# Nanobody designs against a Pseudomonas syringae group zinc-dependent peptidase

The target is a zinc-dependent peptidase from the Pseudomonas syringae group, or possibly one domain of it: ASIMHSAFDDLNRQLDLNPDAETTIDPYAAQDAAEFFAVTSEYFFSAPDLLHASYPAVYDQLKAFYRQDTLARLKALQEQDPAYKDTD

The starting binder is this nanobody, numbered sequentially along its chain: EVQLLESGGGLVQPGGSLRLSCAASGRLSDRDATGWFRQAPGKGREFVATIIPALDFTYYGDSVKGRFTISRDNSKNTAYLQMNSLRAEDTAVYYCAAVEGPRGPLSRPERYDYWGQGTQVTVSS

Backbone model:
């Protein structure tokens, strides 16, 4: 199975075991694999630290796919502007 | 500019198989998405399948999962939809669609910028 599909299945497995699980990735991503791609892409651009923490292989695929290292960019901005906060 | 041309439609008996082709003018990148949608008379377009080759990503609508397979032959700039175990409810015009640099939910037809003219598939005894 692809990295995307394995991660999608993992999120679904977590929610199947506990529908109230607090997942880092928005559980809307579990609706179908097309939504999973859409939501993980949004996290890749807007909250890459959260995506990397939950699904580092997905992050690495999207980094290659979009030809950007958004996590490195976030870390650089955090060094320049201490108002940036790491959110759980 | 990308233009898409579907082929391979036709009349087939229930339980039979067909392979649809979607030839693209110009080159679609491995990072682009290609999908298939279908429309039966009096109905809206239904998502069938999508592929992003660079991510090894495929996704299928629930009604076709397990029976249909999407693939891409990069050397021929062509996507394929292998349709097995066909049923009467698979009767529809099948449309190929594509989008460069995909983002957002690829089961939604509005996410695709390029569309073919459609090819008719009829499943009838």

All structures and all gains or losses in binding are computed predictions, and none has been checked by experiment.

1. With I52->Y, P102->Q and P105->V, the binder is predicted to bind worse than the starting design. Originally I52 lies against target F37 and F65, P102 rests on F65 and makes a backbone hydrogen bond to target Y66, and P105 meets target E35 and A38. The variant has no reliable pose. Tyrosine may crowd the aromatic patch, or glutamine may loosen the binder's CDR3 loop, but the effects cannot be separated.

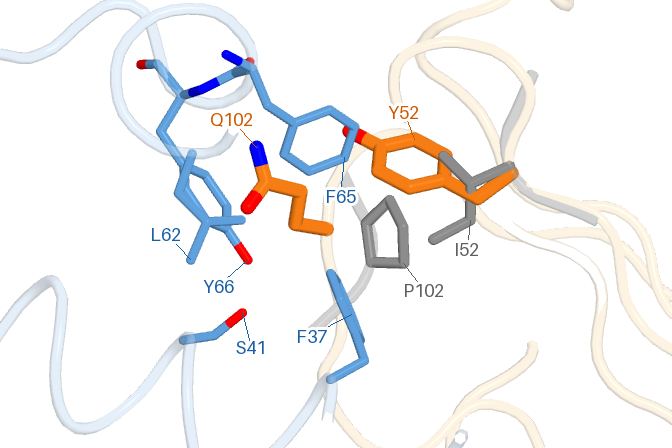
P102->Q and I52->Y are laid onto the earlier pose near target F37, F65 and Y66, with old side chains gray, new ones orange and target residues blue. Here and below, any dashes link polar atoms that lie close in one sampled model; the discussion ignores those that don't recur across predictions.

2. R31->T, P102->K and P105->H give a predicted loss against the start. Binder R31, in CDR1, hydrogen-bonds to the backbone of target F65 and leans on F65 and R67, despite sharing R67's positive charge. Threonine removes that repulsion but may be too short to keep the contacts. Both CDR3 prolines that touch the target also become larger, polar residues. The new complex is too uncertain to show which change matters.

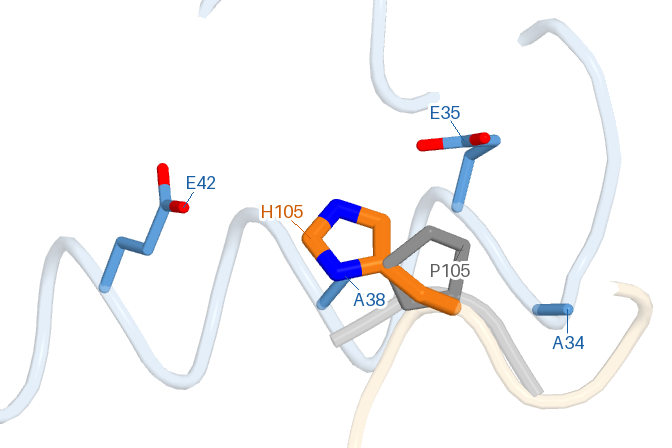
P105->H is overlaid on the earlier pose beside target A34, E35, A38 and E42.

3. The design carrying R31->Y, P102->N and S107->D is predicted to bind worse than the start. Binder S107 only grazes target A34, whereas R31 and P102 both engage target F65. No dependable placement emerges for the new residues. Every design so far replaces P102 with a polar side chain, which suggests that its rigid, nonpolar ring suits this spot, although it has never been changed alone.

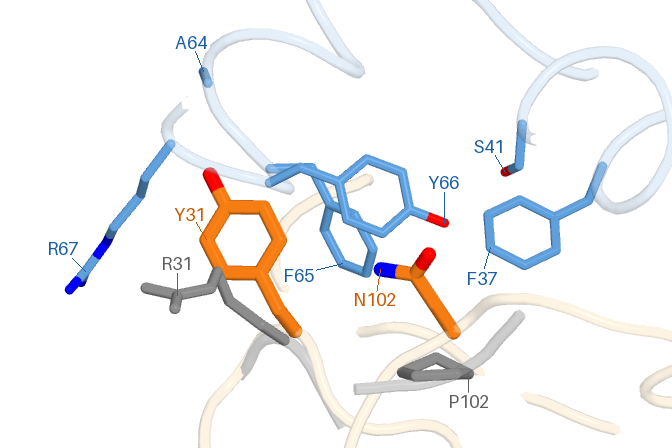
R31->Y and P102->N appear on the earlier pose with target F37, F65, Y66 and R67.

4. Pairing D56->S with L106->A brings a predicted loss relative to the start. Binder D56 touches target S2 and forms a backbone hydrogen bond with it, which serine could in principle preserve. Binder L106 covers part of target F37, and alanine would probably fall short of that ring. Lost hydrophobic contact is a plausible cause, but the variant cannot be positioned well enough to tell.

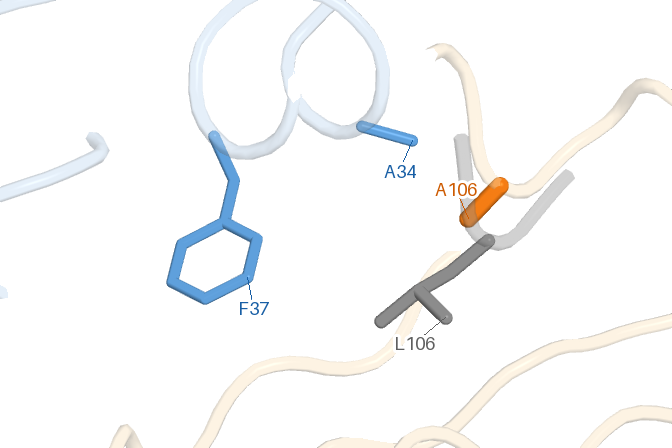
L106->A is shown next to target A34 and F37.

5. A predicted loss against the start follows L55->Q, Y59->R and R103->Y. Before the changes, L55 nestles among target F37, Q61 and F65, Y59 lies along target D32, A33 and A34, and R103 reaches target F45 and Y66. The new contacts are unresolved. Glutamine would put a polar amide between aromatic rings, which seems unfavorable, though either of the other changes could contribute.

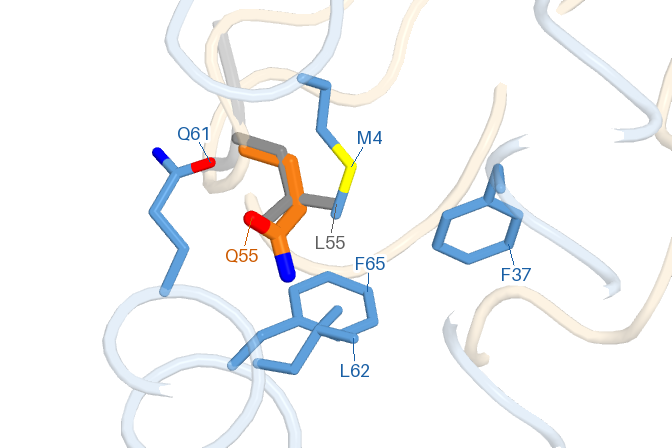
L55->Q is superimposed on the earlier pose among target M4, F37, Q61, L62 and F65.

6. After L55->F, T58->S and Y59->F, the binder is predicted to bind worse, so the start remains the best design so far. These changes look conservative, yet they leave no convincing bound arrangement. Serine could keep the backbone hydrogen bond from T58 to target H5, and phenylalanine retains the ring of Y59. One possibility is that the space by target F37 and F65 fits a branched leucine better than a broad, flat ring.

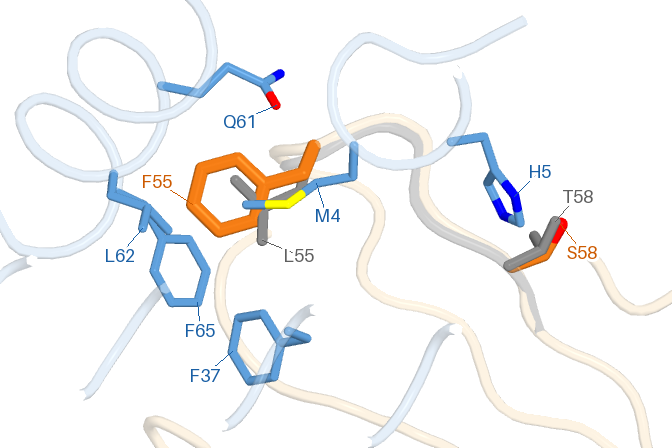
L55->F and T58->S are set on the earlier pose near target M4, H5, F37 and F65.

7. P105->I and R111->E produce a large predicted gain over the start. Binder P105 touches target E35 and A38, while I105 in this model rests only against E35. Position 111 has no lasting contact with the target as either arginine or glutamate. The contacts therefore do not explain the gain, and an effect on the shape of CDR3 is only a guess. Neither change can be credited alone, and both carry forward in the new best design so far.

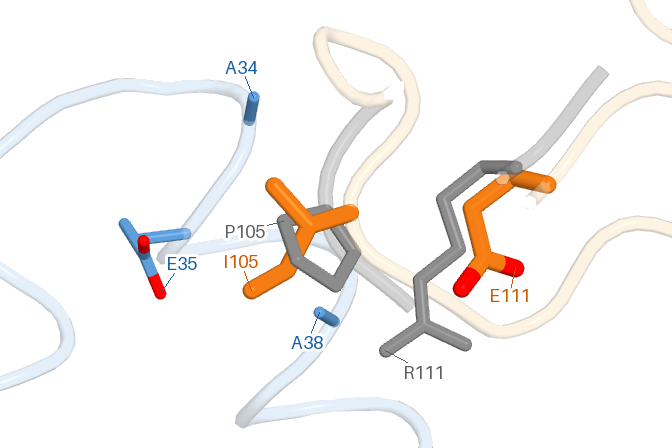
P105->I and R111->E are shown with target A34, E35 and A38.

8. Adding R31->Y and I52->W to design 7 causes a large predicted loss. Both original residues touch target F65, with R31 also next to target R67 and I52 next to target F37. The variant finds no trustworthy pose. As with tyrosine in design 1, a large ring at binder position 52 may not fit where isoleucine does, although R31->Y could share the blame.

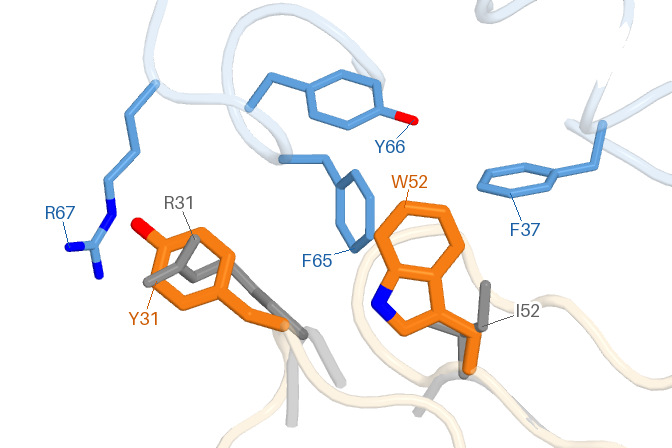
R31->Y and I52->W are mapped onto the earlier pose beside target F37, F65, Y66 and R67.

9. With R31->F and G104->Y, the binder is predicted to bind worse than design 7. Binder G104 only skims target F37 and A38, whereas tyrosine presses against them and reaches target S41, E42 and Y66. Binder F31, however, gives up arginine's contacts with target F65 and R67. Elsewhere, binder Y59 trades its hydrogen bond to target D32 for contact with F37, and D32 gains a salt bridge to binder K65 but nears the like charge of binder D62. Binder A54 leaves target F65, and binder T58 loses its backbone hydrogen bond to target H5. The added contacts seem to come at the price of disturbing CDR2.

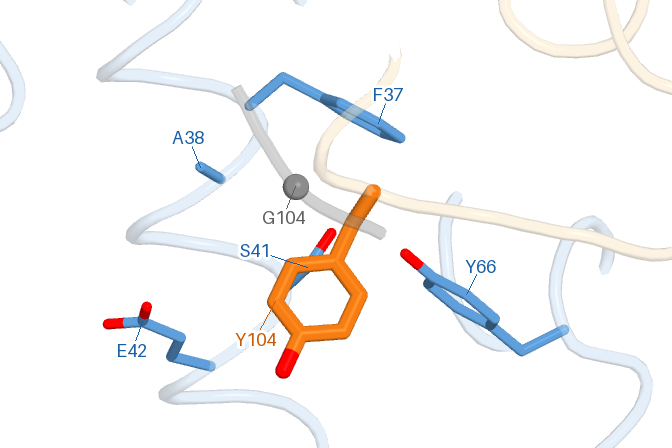
G104->Y is shown among target F37, A38, S41, E42 and Y66.

10. D56->H together with L106->W gives a large predicted loss against design 7. The old residues meet target S2 and F37 respectively, and where the new ones settle is uncertain. Tryptophan is hydrophobic but much bulkier than leucine. Read alongside the alanine in design 4, this suggests that binder position 106 needs a medium-sized side chain, with the caveat that both designs also alter position 56.

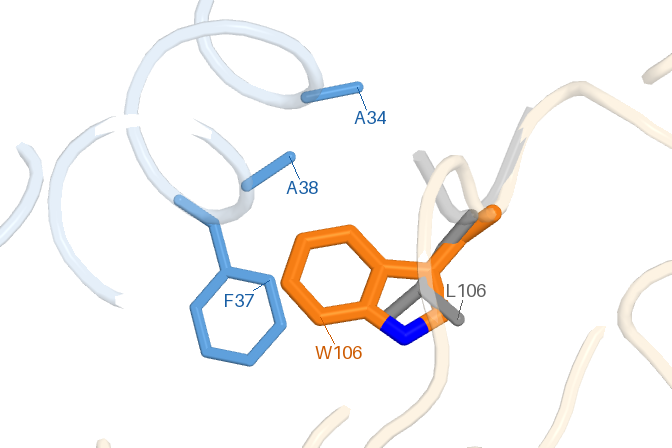
L106->W is laid over the earlier pose near target A34, F37 and A38.

11. The combination of D56->S, Y59->M and R103->A is predicted to bind better than design 7. Binder S56 keeps the backbone hydrogen bond to target S2 and adds one to target H5. M59 stays on target A33 and A34 but drops tyrosine's contact and hydrogen bond with D32, while A103 keeps target Y66 and releases F45. Nearby, binder L55 gains target M4, binder F57 gains target F36, and binder T58 makes a further hydrogen bond to H5. Smaller side chains may let CDR2 settle closer, though no single change is isolated. All three carry forward, making this the best design so far.

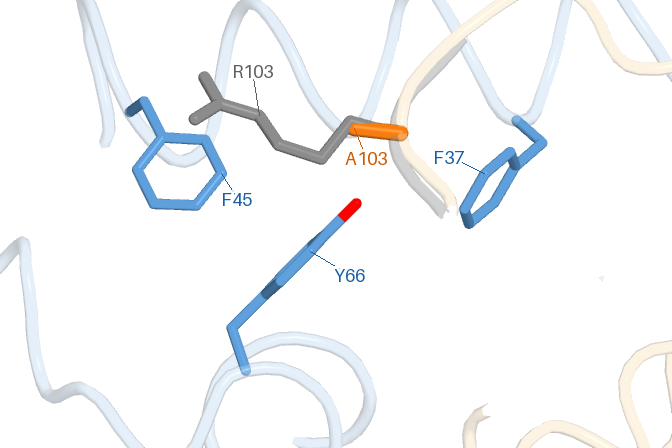
R103->A is shown with target F37, F45 and Y66.

12. R31->Q, F57->H and S107->F lead to a large predicted loss from design 11. Binder F57 sits among target M4, H5, A33, F36 and F37, a mostly nonpolar setting that may suit the smaller, more polar histidine poorly. The design also replaces R31 beside target F65 and adds bulk where S107 brushes target A34. Without a credible model of the complex, the cause stays open.

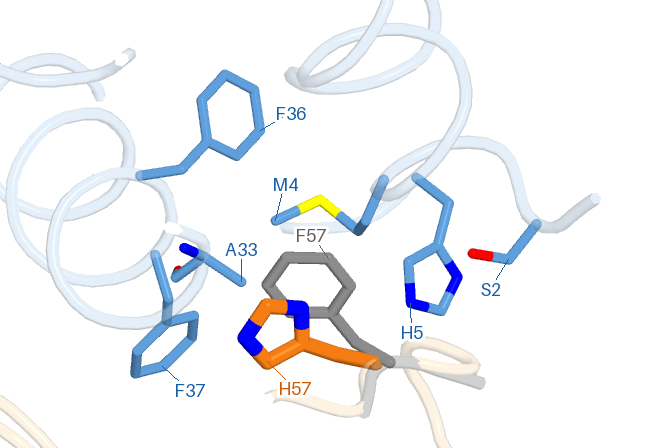
F57->H is placed on the earlier pose amid target M4, H5, A33, F36 and F37.

13. Carrying S56->T and L106->D, the binder is predicted to bind far worse than design 11. Threonine adds a branch beside the backbone that bonds to target S2 and H5, and aspartate puts a charge where leucine lies on target F37. The resulting pose is uncertain, but burying a carboxylate against a nonpolar ring is generally costly and could account for the loss.

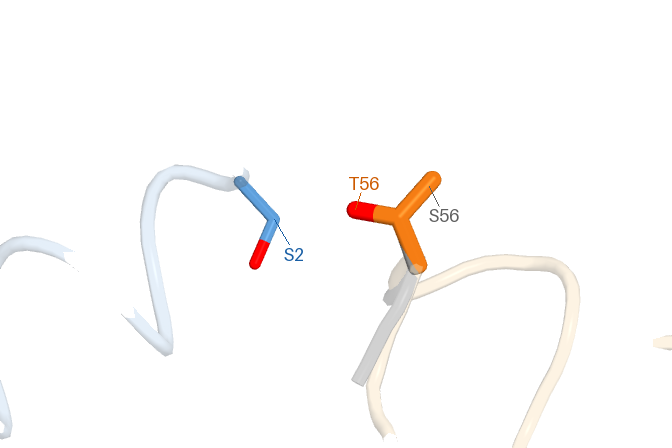
S56->T is drawn on the earlier pose next to target S2.

14. A large predicted loss against design 11 comes with S56->H and G104->R. Binder H56 retains the backbone hydrogen bonds to target S2 and H5, and R104, like glycine, makes only glancing contact with target F37 and A38. The larger differences lie elsewhere: binder F57 parts from target F36, and binder P102 loses both target F65 and its backbone hydrogen bond to Y66. Arginine may displace the neighboring stretch of CDR3, though histidine cannot be ruled out.

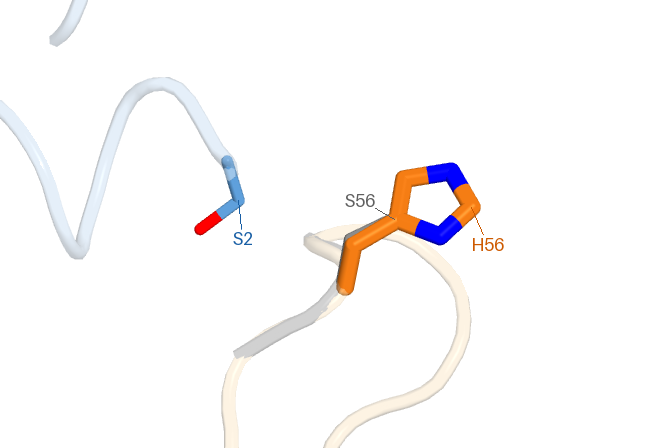
S56->H is shown beside target S2.

15. F57->L, G104->L and I105->M yield a design that is predicted to bind far worse than design 11. Binder L57 holds target H5 and F37 but no longer reaches M4, A33 or F36. L104 gains firmer contact with target F37, while M105 scarcely meets target A38, where I105 in design 11 lies against both E35 and A38. Binder L55 loses target M4 and binder A103 loses target Y66, which binder P102 now touches without its hydrogen bond. Both loops appear less well seated, even though all the new side chains are hydrophobic.

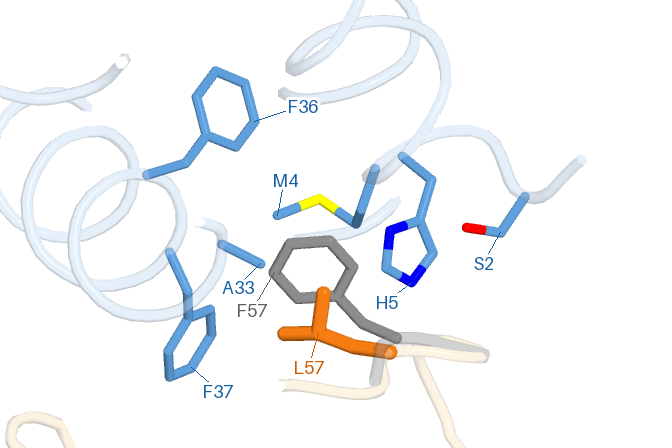
F57->L is shown among target M4, H5, A33, F36 and F37.

16. For L55->W with T58->I, the result is a large predicted loss from design 11. Binder L55 is surrounded by target M4, F37, Q61, L62 and F65, probably leaving little room for tryptophan. Binder T58 bonds to target H5 through both backbone and side chain, and isoleucine lacks the hydroxyl for the latter. Either change could hurt, and the variant has no well-defined pose to distinguish them.

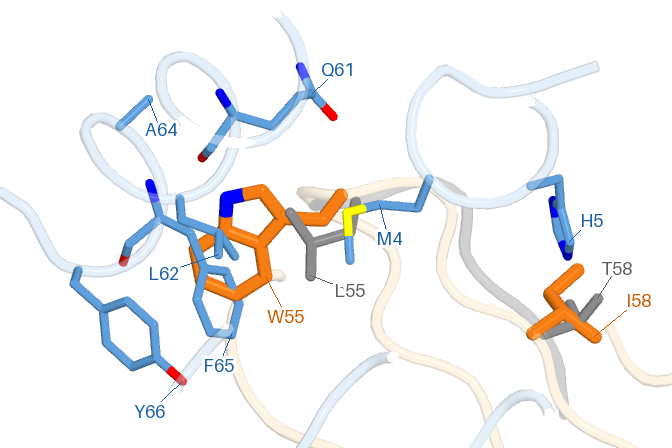
L55->W and T58->I are overlaid on the earlier pose with target M4, H5, Q61, L62 and F65.

17. With L55->F, S56->F and G104->L, the binder is predicted to bind far worse than design 11. The changes enlarge the enclosed leucine near target F37 and F65, the serine beside target S2, and the glycine facing target A34, F37 and A38. The new contacts cannot be assigned. Crowding is a reasonable inference, consistent with the earlier predicted losses when binder position 55 or 104 grows.

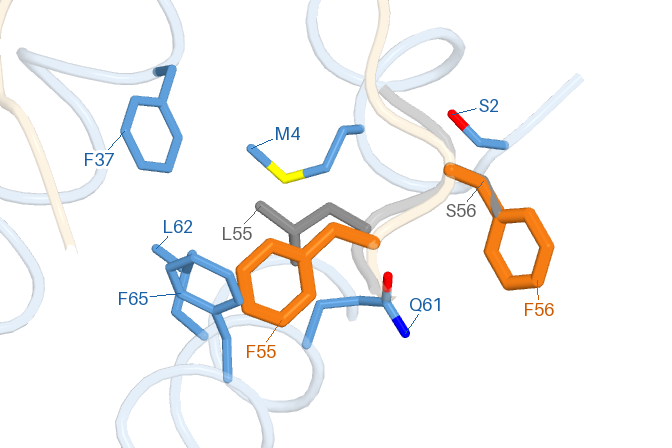
L55->F and S56->F are superimposed on the earlier pose near target S2, M4, F37 and F65.

18. F57->S, T58->S and S107->T bring a large predicted loss relative to design 11. The changes at binder positions 58 and 107, near target H5 and A34 respectively, each preserve a hydroxyl. F57->S removes the whole ring that spans target M4, H5, A33, F36 and F37. That makes it the likeliest cause, although no reliable pose supports the inference.

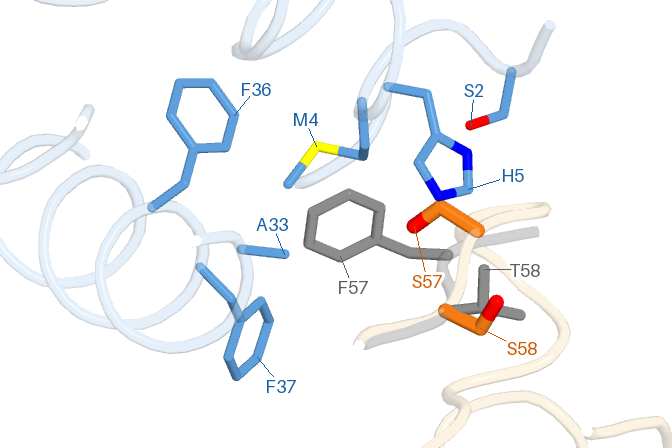
F57->S and T58->S appear on the earlier pose with target M4, H5, A33, F36 and F37.

Design 11 is the best overall, with a large predicted gain over the start and a confidently modelled interface. It carries D56->S, Y59->M, R103->A, P105->I and R111->E: EVQLLESGGGLVQPGGSLRLSCAASGRLSDRDATGWFRQAPGKGREFVATIIPALSFTMYGDSVKGRFTISRDNSKNTAYLQMNSLRAEDTAVYYCAAVEGPAGILSRPEEYDYWGQGTQVTVSS

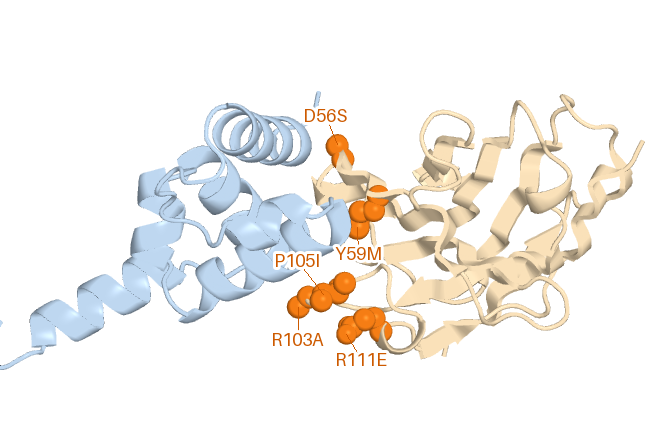
The whole final complex shows the target in pale blue and the binder in pale orange, with side chains that differ from the start as orange spheres.

The predictions favor a binder that covers the helical, largely hydrophobic surface around target F37 and F65 with closely fitting side chains. Binder CDR2 carries much of this interface: branched aliphatic residues at I52 and L55, a phenyl ring at F57, and small polar residues at S56 and T58, where hydrogen bonds reach target S2 and H5. Binder M59 covers target A33 and A34. In CDR1, every design that replaces R31 shows a predicted loss, despite the like charge of target R67.

In binder CDR3, the favored pattern is a rigid P102 beside target F65 and Y66, a small A103, glycine at 104, isoleucine at 105 by target E35 and A38, and leucine at 106 on target F37. I105 and E111 are best kept together, since their predicted gain is shared and unexplained.

The predictions argue against aromatic bulk at binder positions 52 and 55, polar replacements at 55 or 102, a smaller residue at 57, a large side chain at 104, and a tiny, bulky or charged residue at 106. Because every design combines changes, each of these preferences is an inference. Together they favor preserving the fit around target F37 and F65 over adding larger side chains to make more contact.